Minibinder design against a bacterial acylphosphatase

The binder covered a surface of acylphosphatase, from candidate-phyla bacteria, made up of a helix bearing aromatic and basic side chains, the glycine-rich loop leading into it, neighbouring loops and part of a strand. All structures and outcomes here were computed, with each effect judged from a predicted interface rather than measured.

Target sequence: MQAEVVVQGVVQGVGYRFFVLNQARLFDIKGYVRNLPDGSVEVVAEGEKGIVKDFVDRLRIGPLSAHVTGIDVKWHEKDSGFTEFRLRY

Starting binder, 77 residues: QPLSLSERRALLLEAIKRAKGSTSRREQSFYNFLKEVVERELELSEANSMDDFARFIESLPEDDVDDLLAMAAAAAQ

Predicted starting complex, target first:
Amino acid sequence: MQAEVVVQGVVQGVGYRFFVLNQARLFDIKGYVRNLPDGSVEVVAEGEKGIVKDFVDRLRIGPLSAHVTGIDVKWHEKDSGFTEFRLRY
Amino acid sequence: QPLSLSERRALLLEAIKRAKGSTSRREQSFYNFLKEVVERELELSEANSMDDFARFIESLPEDDVDDLLAMAAAAAQ
Repeated sequence: MQAEVVVQGVVQGVGYRFFVLNQARLFDIKGYVRNLPDGSVEVVAEGEKGIVKDFVDRLRIGPLSAHVTGIDVKWHEKDSGFTEFRLRY
Repeated sequence: QPLSLSERRALLLEAIKRAKGSTSRREQSFYNFLKEVVERELELSEANSMDDFARFIESLPEDDVDDLLAMAAAAAQ
């Protein structure tokens, strides 16, 4: 199961990508996180469906320094074969 | 007055030193998280010295330095 997530709000320059990296490692989620040019953050997460859902719920919270105002989630029944979770640029 | 990137890297290293020695759960959590990141990025079995953290910080682009500074500040509150 893969989720494509776009997180909106005060989410760049506030530690959000490192928060996501930490959560992904705790949940053993594979994929990546990156800043988008429009100020949002993209997360691609692969794993067991229940675990990925729990992980996405954590993304709505974010770190203390961030302010999440919206989140778009698209679910896919595919496996892109990610072997780790990485920051992308 | 805005700090240079070099000055921000130095502040981040100092924040990590403070977090390592802190009794705060938030600061210990930040330190342990960053230790794991450093171990992965530098392919170390354990990041033990501030030299390991300094090498990692020197490799970071400006946006990552600023993200980690924001996390460190939040952990210190």

In the starting model, binder Phe33 on helix 2 and Leu68 and Met71 on helix 4 gathered around target Phe18, while binder Asp64 and Asp67 formed salt bridges with target Arg17. Each variant was made by mutating the incumbent, the best binder so far, and was ranked against it.

Phe33→Gln with Asp67→Tyr ranked lower. Phe33 had rested against target Phe18 and Asn22, and Asp67 had hydrogen-bonded to the backbone of target Gly13 and Val14 besides pairing with Arg17. The variant could not be placed reliably, and losing either the ring or the charge might have been responsible.

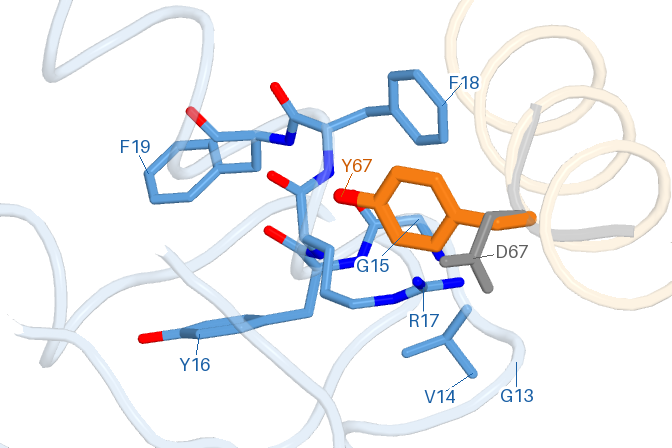
Asp67→Tyr, laid onto the earlier pose near target Gly13, Val14 and Arg17, with the old side chain gray, the new one orange and target residues blue. In every panel, a dashed line is a polar contact in that particular model; the text goes by what most predictions agree on, which may be fewer bonds.

Phe33→Tyr and Leu68→Val together also ranked lower. Both original residues had touched target Phe18, and no dependable pose emerged without them. An added hydroxyl or a shorter aliphatic chain may have disturbed the packing around that ring.

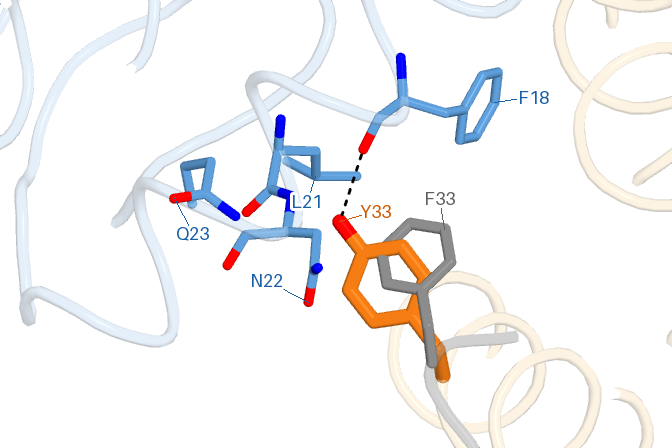
Phe33→Tyr beside target Phe18, Leu21 and Asn22.

Val37→Leu with Asp63→Glu ranked higher and became the incumbent. On helix 2, leucine reached target Phe18, where valine had made no steady contact. On helix 4, aspartate had only grazed target Arg17, whereas glutamate formed a salt bridge with it, lay against Tyr89 and hydrogen-bonded to Asn35. Each mutation added one carbon without changing chemical character, so extra reach probably helped, though their contributions were not separated.

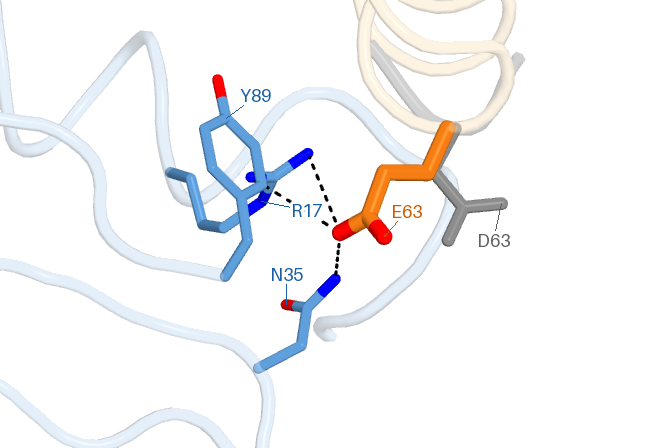
Asp63→Glu with target Arg17, Asn35 and Tyr89.

The double mutation Phe33→Ser and Leu37→Ser ranked lower. Both positions had covered target Phe18, and the pose became uncertain. Small polar serines presumably could not bury an aromatic ring as the larger hydrophobic residues had.

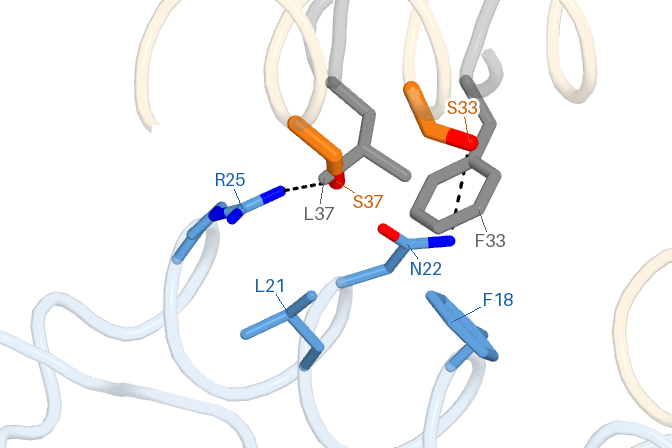
Phe33→Ser and Leu37→Ser facing target Phe18, Leu21 and Asn22.

Glu41→Ala left the ranking about level and was not kept. Neither side chain at this helix 2 position made a lasting contact with the target.

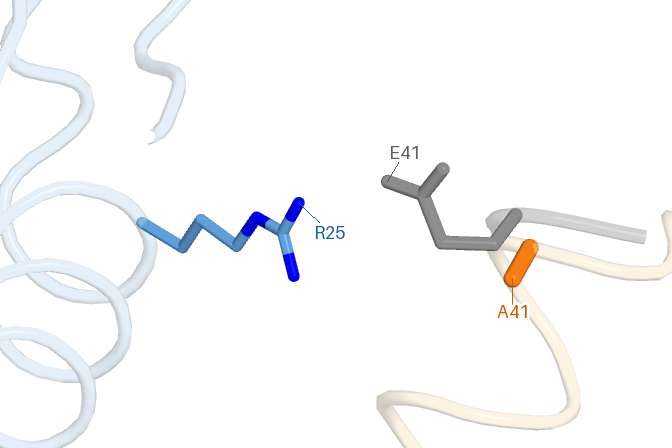
Glu41→Ala near target Arg25.

Combining Glu63→Tyr with Met71→Ser gave a variant that ranked far lower. Its placement was unresolved, but it lacked both a carboxylate that had paired with target Arg17 and the methionine that had covered target Gly15 and Phe18. Either loss could have mattered.

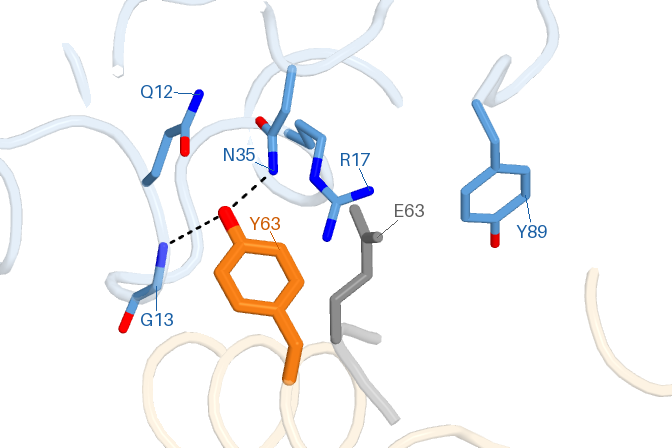
Glu63→Tyr among target Arg17, Asn35 and Tyr89.

With Arg8→Lys on helix 1 and Ser29→Asn on helix 2, the rank was essentially unchanged, and the incumbent stayed. Neither position engaged the target steadily before or after.

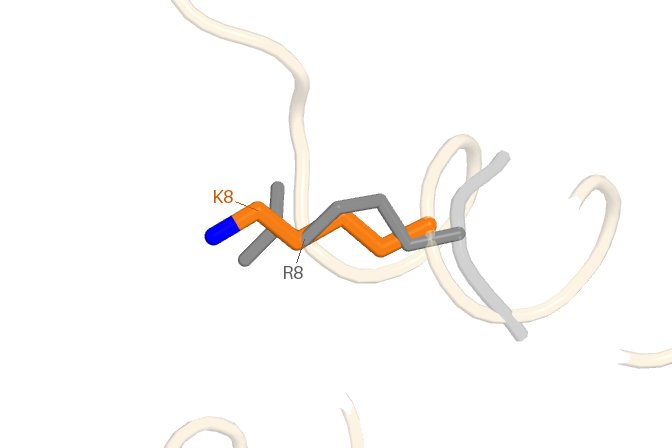
Arg8→Lys, with no target residue close enough to draw.

Leu68→Val plus Ala74→Ile ranked lower. Valine still touched target Phe18, and isoleucine, late in helix 4, settled against target Leu64 and Ser65, which alanine had scarcely reached. However, binder Arg26 lost its contact with target Leu64. That loss or the smaller residue at 68 may have outweighed the new packing.

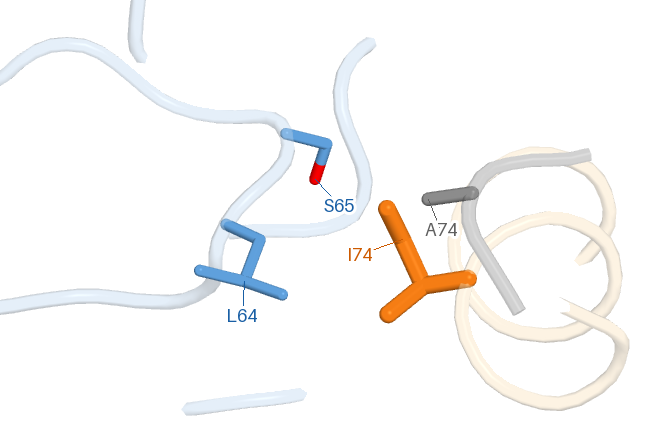
Ala74→Ile beside target Leu64 and Ser65.

Ala70→Val plus Ala74→Glu ranked higher, and both were carried forward. Valine kept position 70 against target Val14, while glutamate lay along target Leu64 and hydrogen-bonded to the backbone and side chain of Ser65. Elsewhere, binder Leu37 gained contact with target Leu21, but binder Arg26 left target Leu64, and the hydrogen bonds from Glu63 to target Asn35 and from Asp67 to target Gly13 disappeared. A carboxylate plausibly suited the hydrogen-bond donors at Ser65, although the larger residue at 70 may have shared the credit.

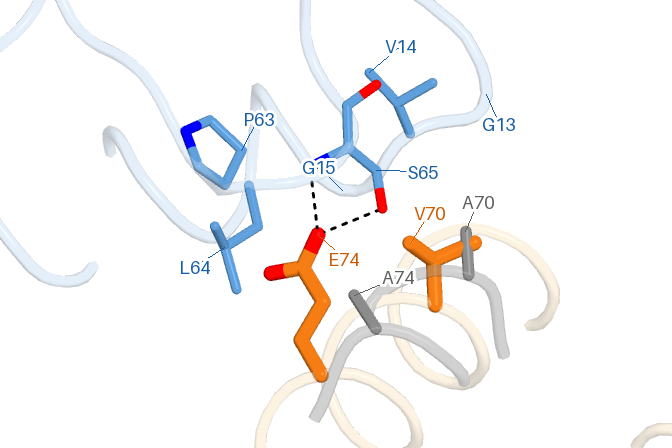
Ala74→Glu and Ala70→Val with target Val14, Leu64 and Ser65.

Phe33→Trp on its own ranked far lower. Tryptophan stayed against target Phe18 and Asn22 and added a hydrogen bond to the latter, while binder Glu63 and Met71 regained contacts with target Asn35 and Gly15, respectively. Yet positions 33 and 37 both lost touch with target Leu21, suggesting that the bulkier ring spoiled a close hydrophobic fit.

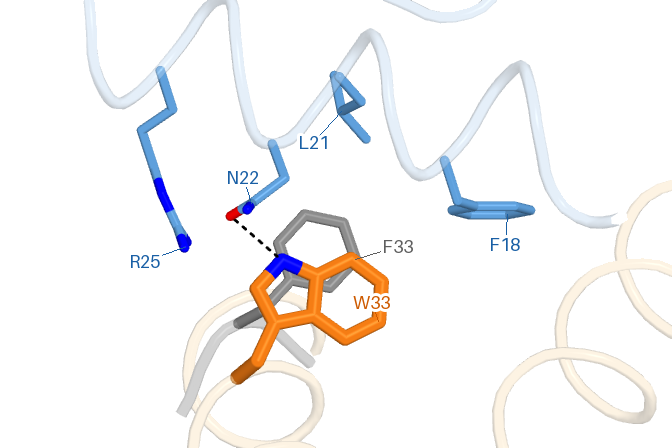
Phe33→Trp against target Phe18, Leu21 and Asn22.

The variant carrying Asp64→Trp and Val70→Ile ranked far lower and had no trustworthy pose. Asp64 had paired with target Arg17, touched Phe18 and hydrogen-bonded to Tyr89, a network that a large neutral ring was unlikely to preserve. Isoleucine might also have crowded target Val14.

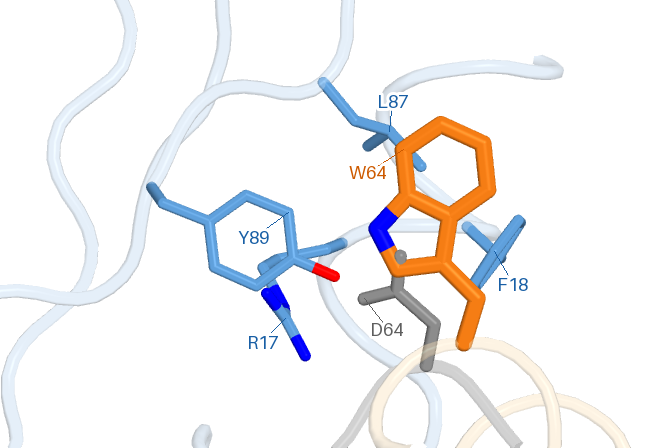
Asp64→Trp among target Arg17, Phe18 and Tyr89.

Arg40→Met with Asp64→Tyr likewise ranked far lower. Arg40, on helix 2, had sat near the like charge of target Arg25, so methionine could have eased a repulsion. The variant was not placed with confidence, however, and losing the Asp64 salt bridge may have overwhelmed any benefit.

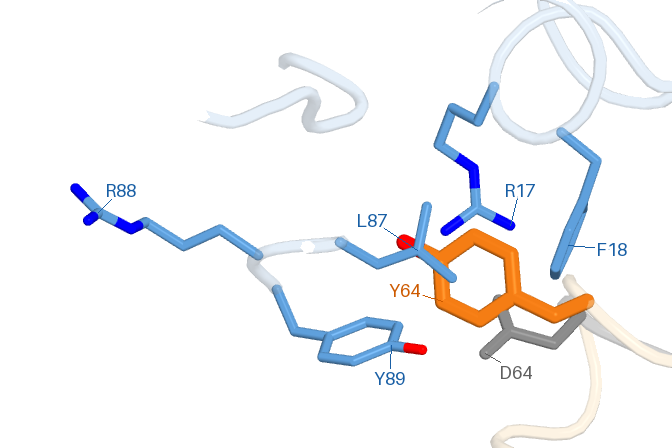
Asp64→Tyr, overlaid on the earlier pose beside target Arg17, Phe18 and Tyr89.

Leu37→Val and Glu63→Asp, which restored two starting residues, ranked lower. Valine lost target Phe18 and only brushed Leu21, and aspartate gave up the salt bridge to target Arg17. This again suggested that length mattered at one or both positions.

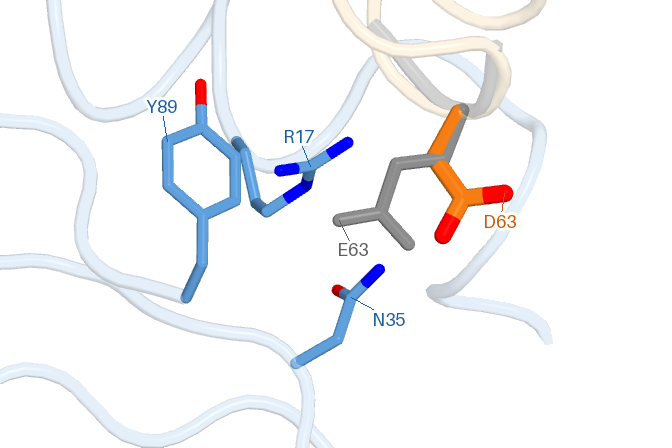
Glu63→Asp near target Arg17, Asn35 and Tyr89.

The single mutation Asp64→Val ranked far lower, leaving no reliable pose. Valine is close to aspartate in size but cannot pair with target Arg17 or hydrogen-bond to Tyr89 through its side chain. With position 64 isolated, those polar interactions looked important, although valine's weak preference for helices could have contributed.

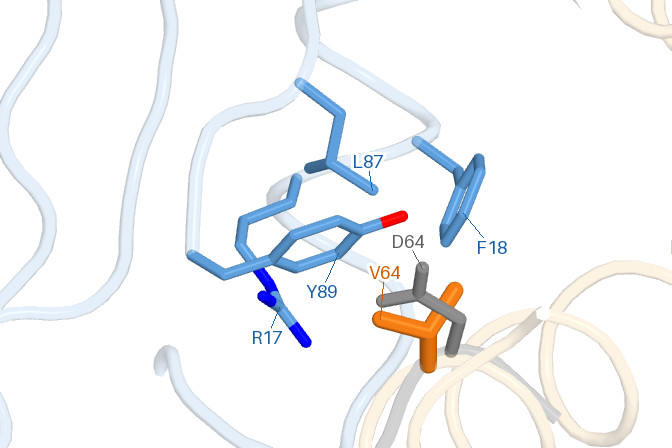
Asp64→Val with target Arg17, Phe18 and Tyr89.

Glu36→Ile ranked far higher and became the incumbent. The helix 2 glutamate had both touched target Arg25 and formed a salt bridge with it, and isoleucine kept only the packing. The contacts alone did not explain so large a gain. Perhaps a hydrophobic side chain suited the arginine's aliphatic stem, since exposed salt bridges often contribute little.

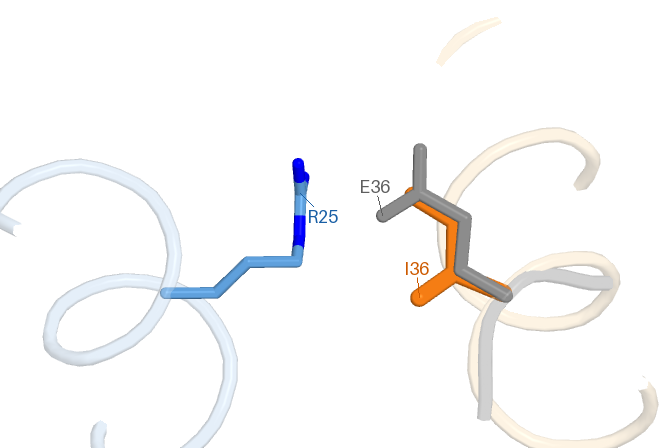
Glu36→Ile beside target Arg25.

Two loop mutations, Pro61→Arg and Gln77→Leu, together ranked far lower. Proline had leaned on target Tyr89, whereas the terminal glutamine had hardly met target Leu64. With the new pose uncertain, one possible cause was the loss of a rigid proline just ahead of helix 4.

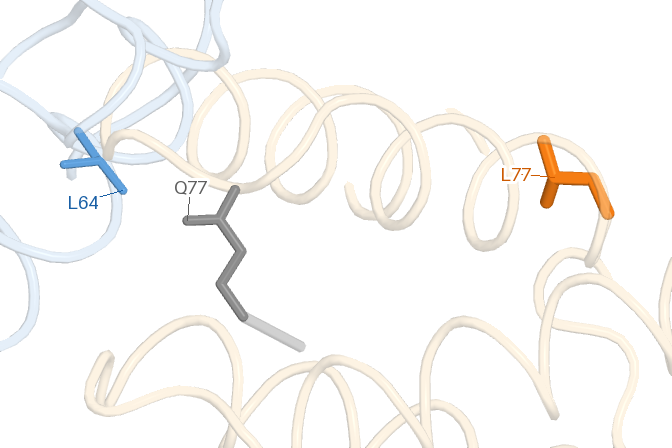
Gln77→Leu, superimposed on the earlier pose near target Leu64.

Pairing Val70→Arg with Gln77→Phe also sent the rank far lower. Arginine still touched target Val14 and extended to Ser65, while phenylalanine found no steady partner. A positive charge near the binder's interface carboxylates, or an exposed aromatic ring, may have been costly, but the contacts did not settle it.

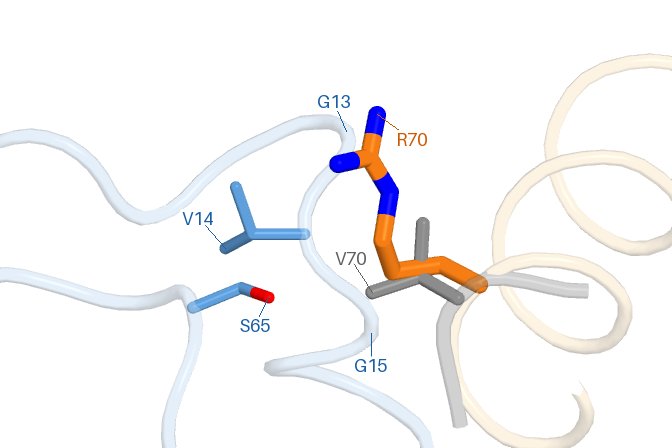
Val70→Arg with target Val14 and Ser65.

Phe33→Leu with Arg40→Leu ranked far lower. Leu33 retained target Asn22 but lost Phe18 and Leu21, and Leu40 dropped the hydrogen bond that Arg40 made in this incumbent to the backbone of target Phe85. Added packing from helix 4 against target Gly13, Gly15 and Ser65 apparently did not compensate.

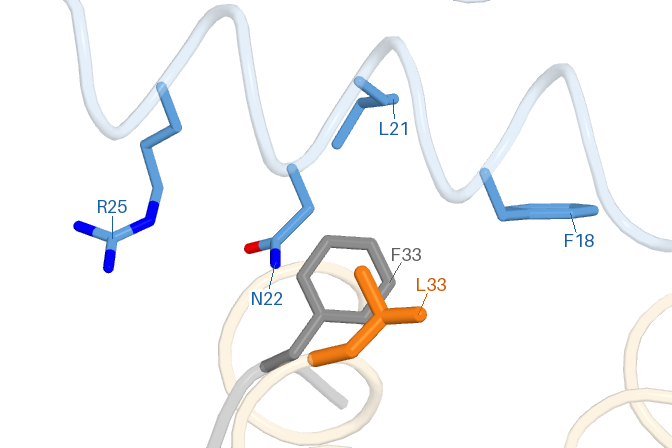
Phe33→Leu facing target Phe18, Leu21 and Asn22.

The best design overall carried Glu36→Ile, Val37→Leu, Asp63→Glu, Ala70→Val and Ala74→Glu. It ranked far higher than the start, and its interface was predicted with confidence.

Final binder: QPLSLSERRALLLEAIKRAKGSTSRREQSFYNFLKILVERELELSEANSMDDFARFIESLPEEDVDDLLVMAAEAAQ

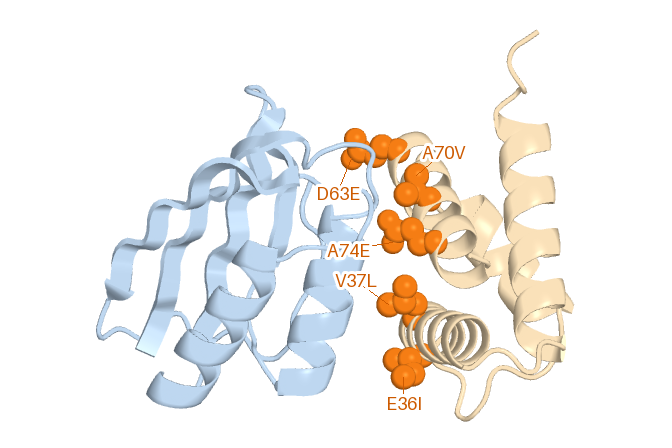
The final complex, with the target pale blue, the binder pale orange and side chains that differ from the start as orange spheres.

The predictions favored a hydrophobic cluster of binder Phe33, Leu37, Leu68 and Met71 around target Phe18, with the first two also reaching Leu21. Beside it, they favored carboxylates at Glu63, Asp64 and Asp67 around target Arg17. At the edges, the preferred binder set Ile36 against target Arg25, Val70 against target Val14 and Pro61 against target Tyr89, with hydrogen bonds from Glu74 to target Ser65 and from Arg40 to the backbone of target Phe85. The clearest things to avoid were tryptophan at 33 and loss of the acid at 64, each tested alone. Every other replacement of Phe33, and shorter side chains at 37, 63, 68 or 71, also ranked lower, though only in paired mutations.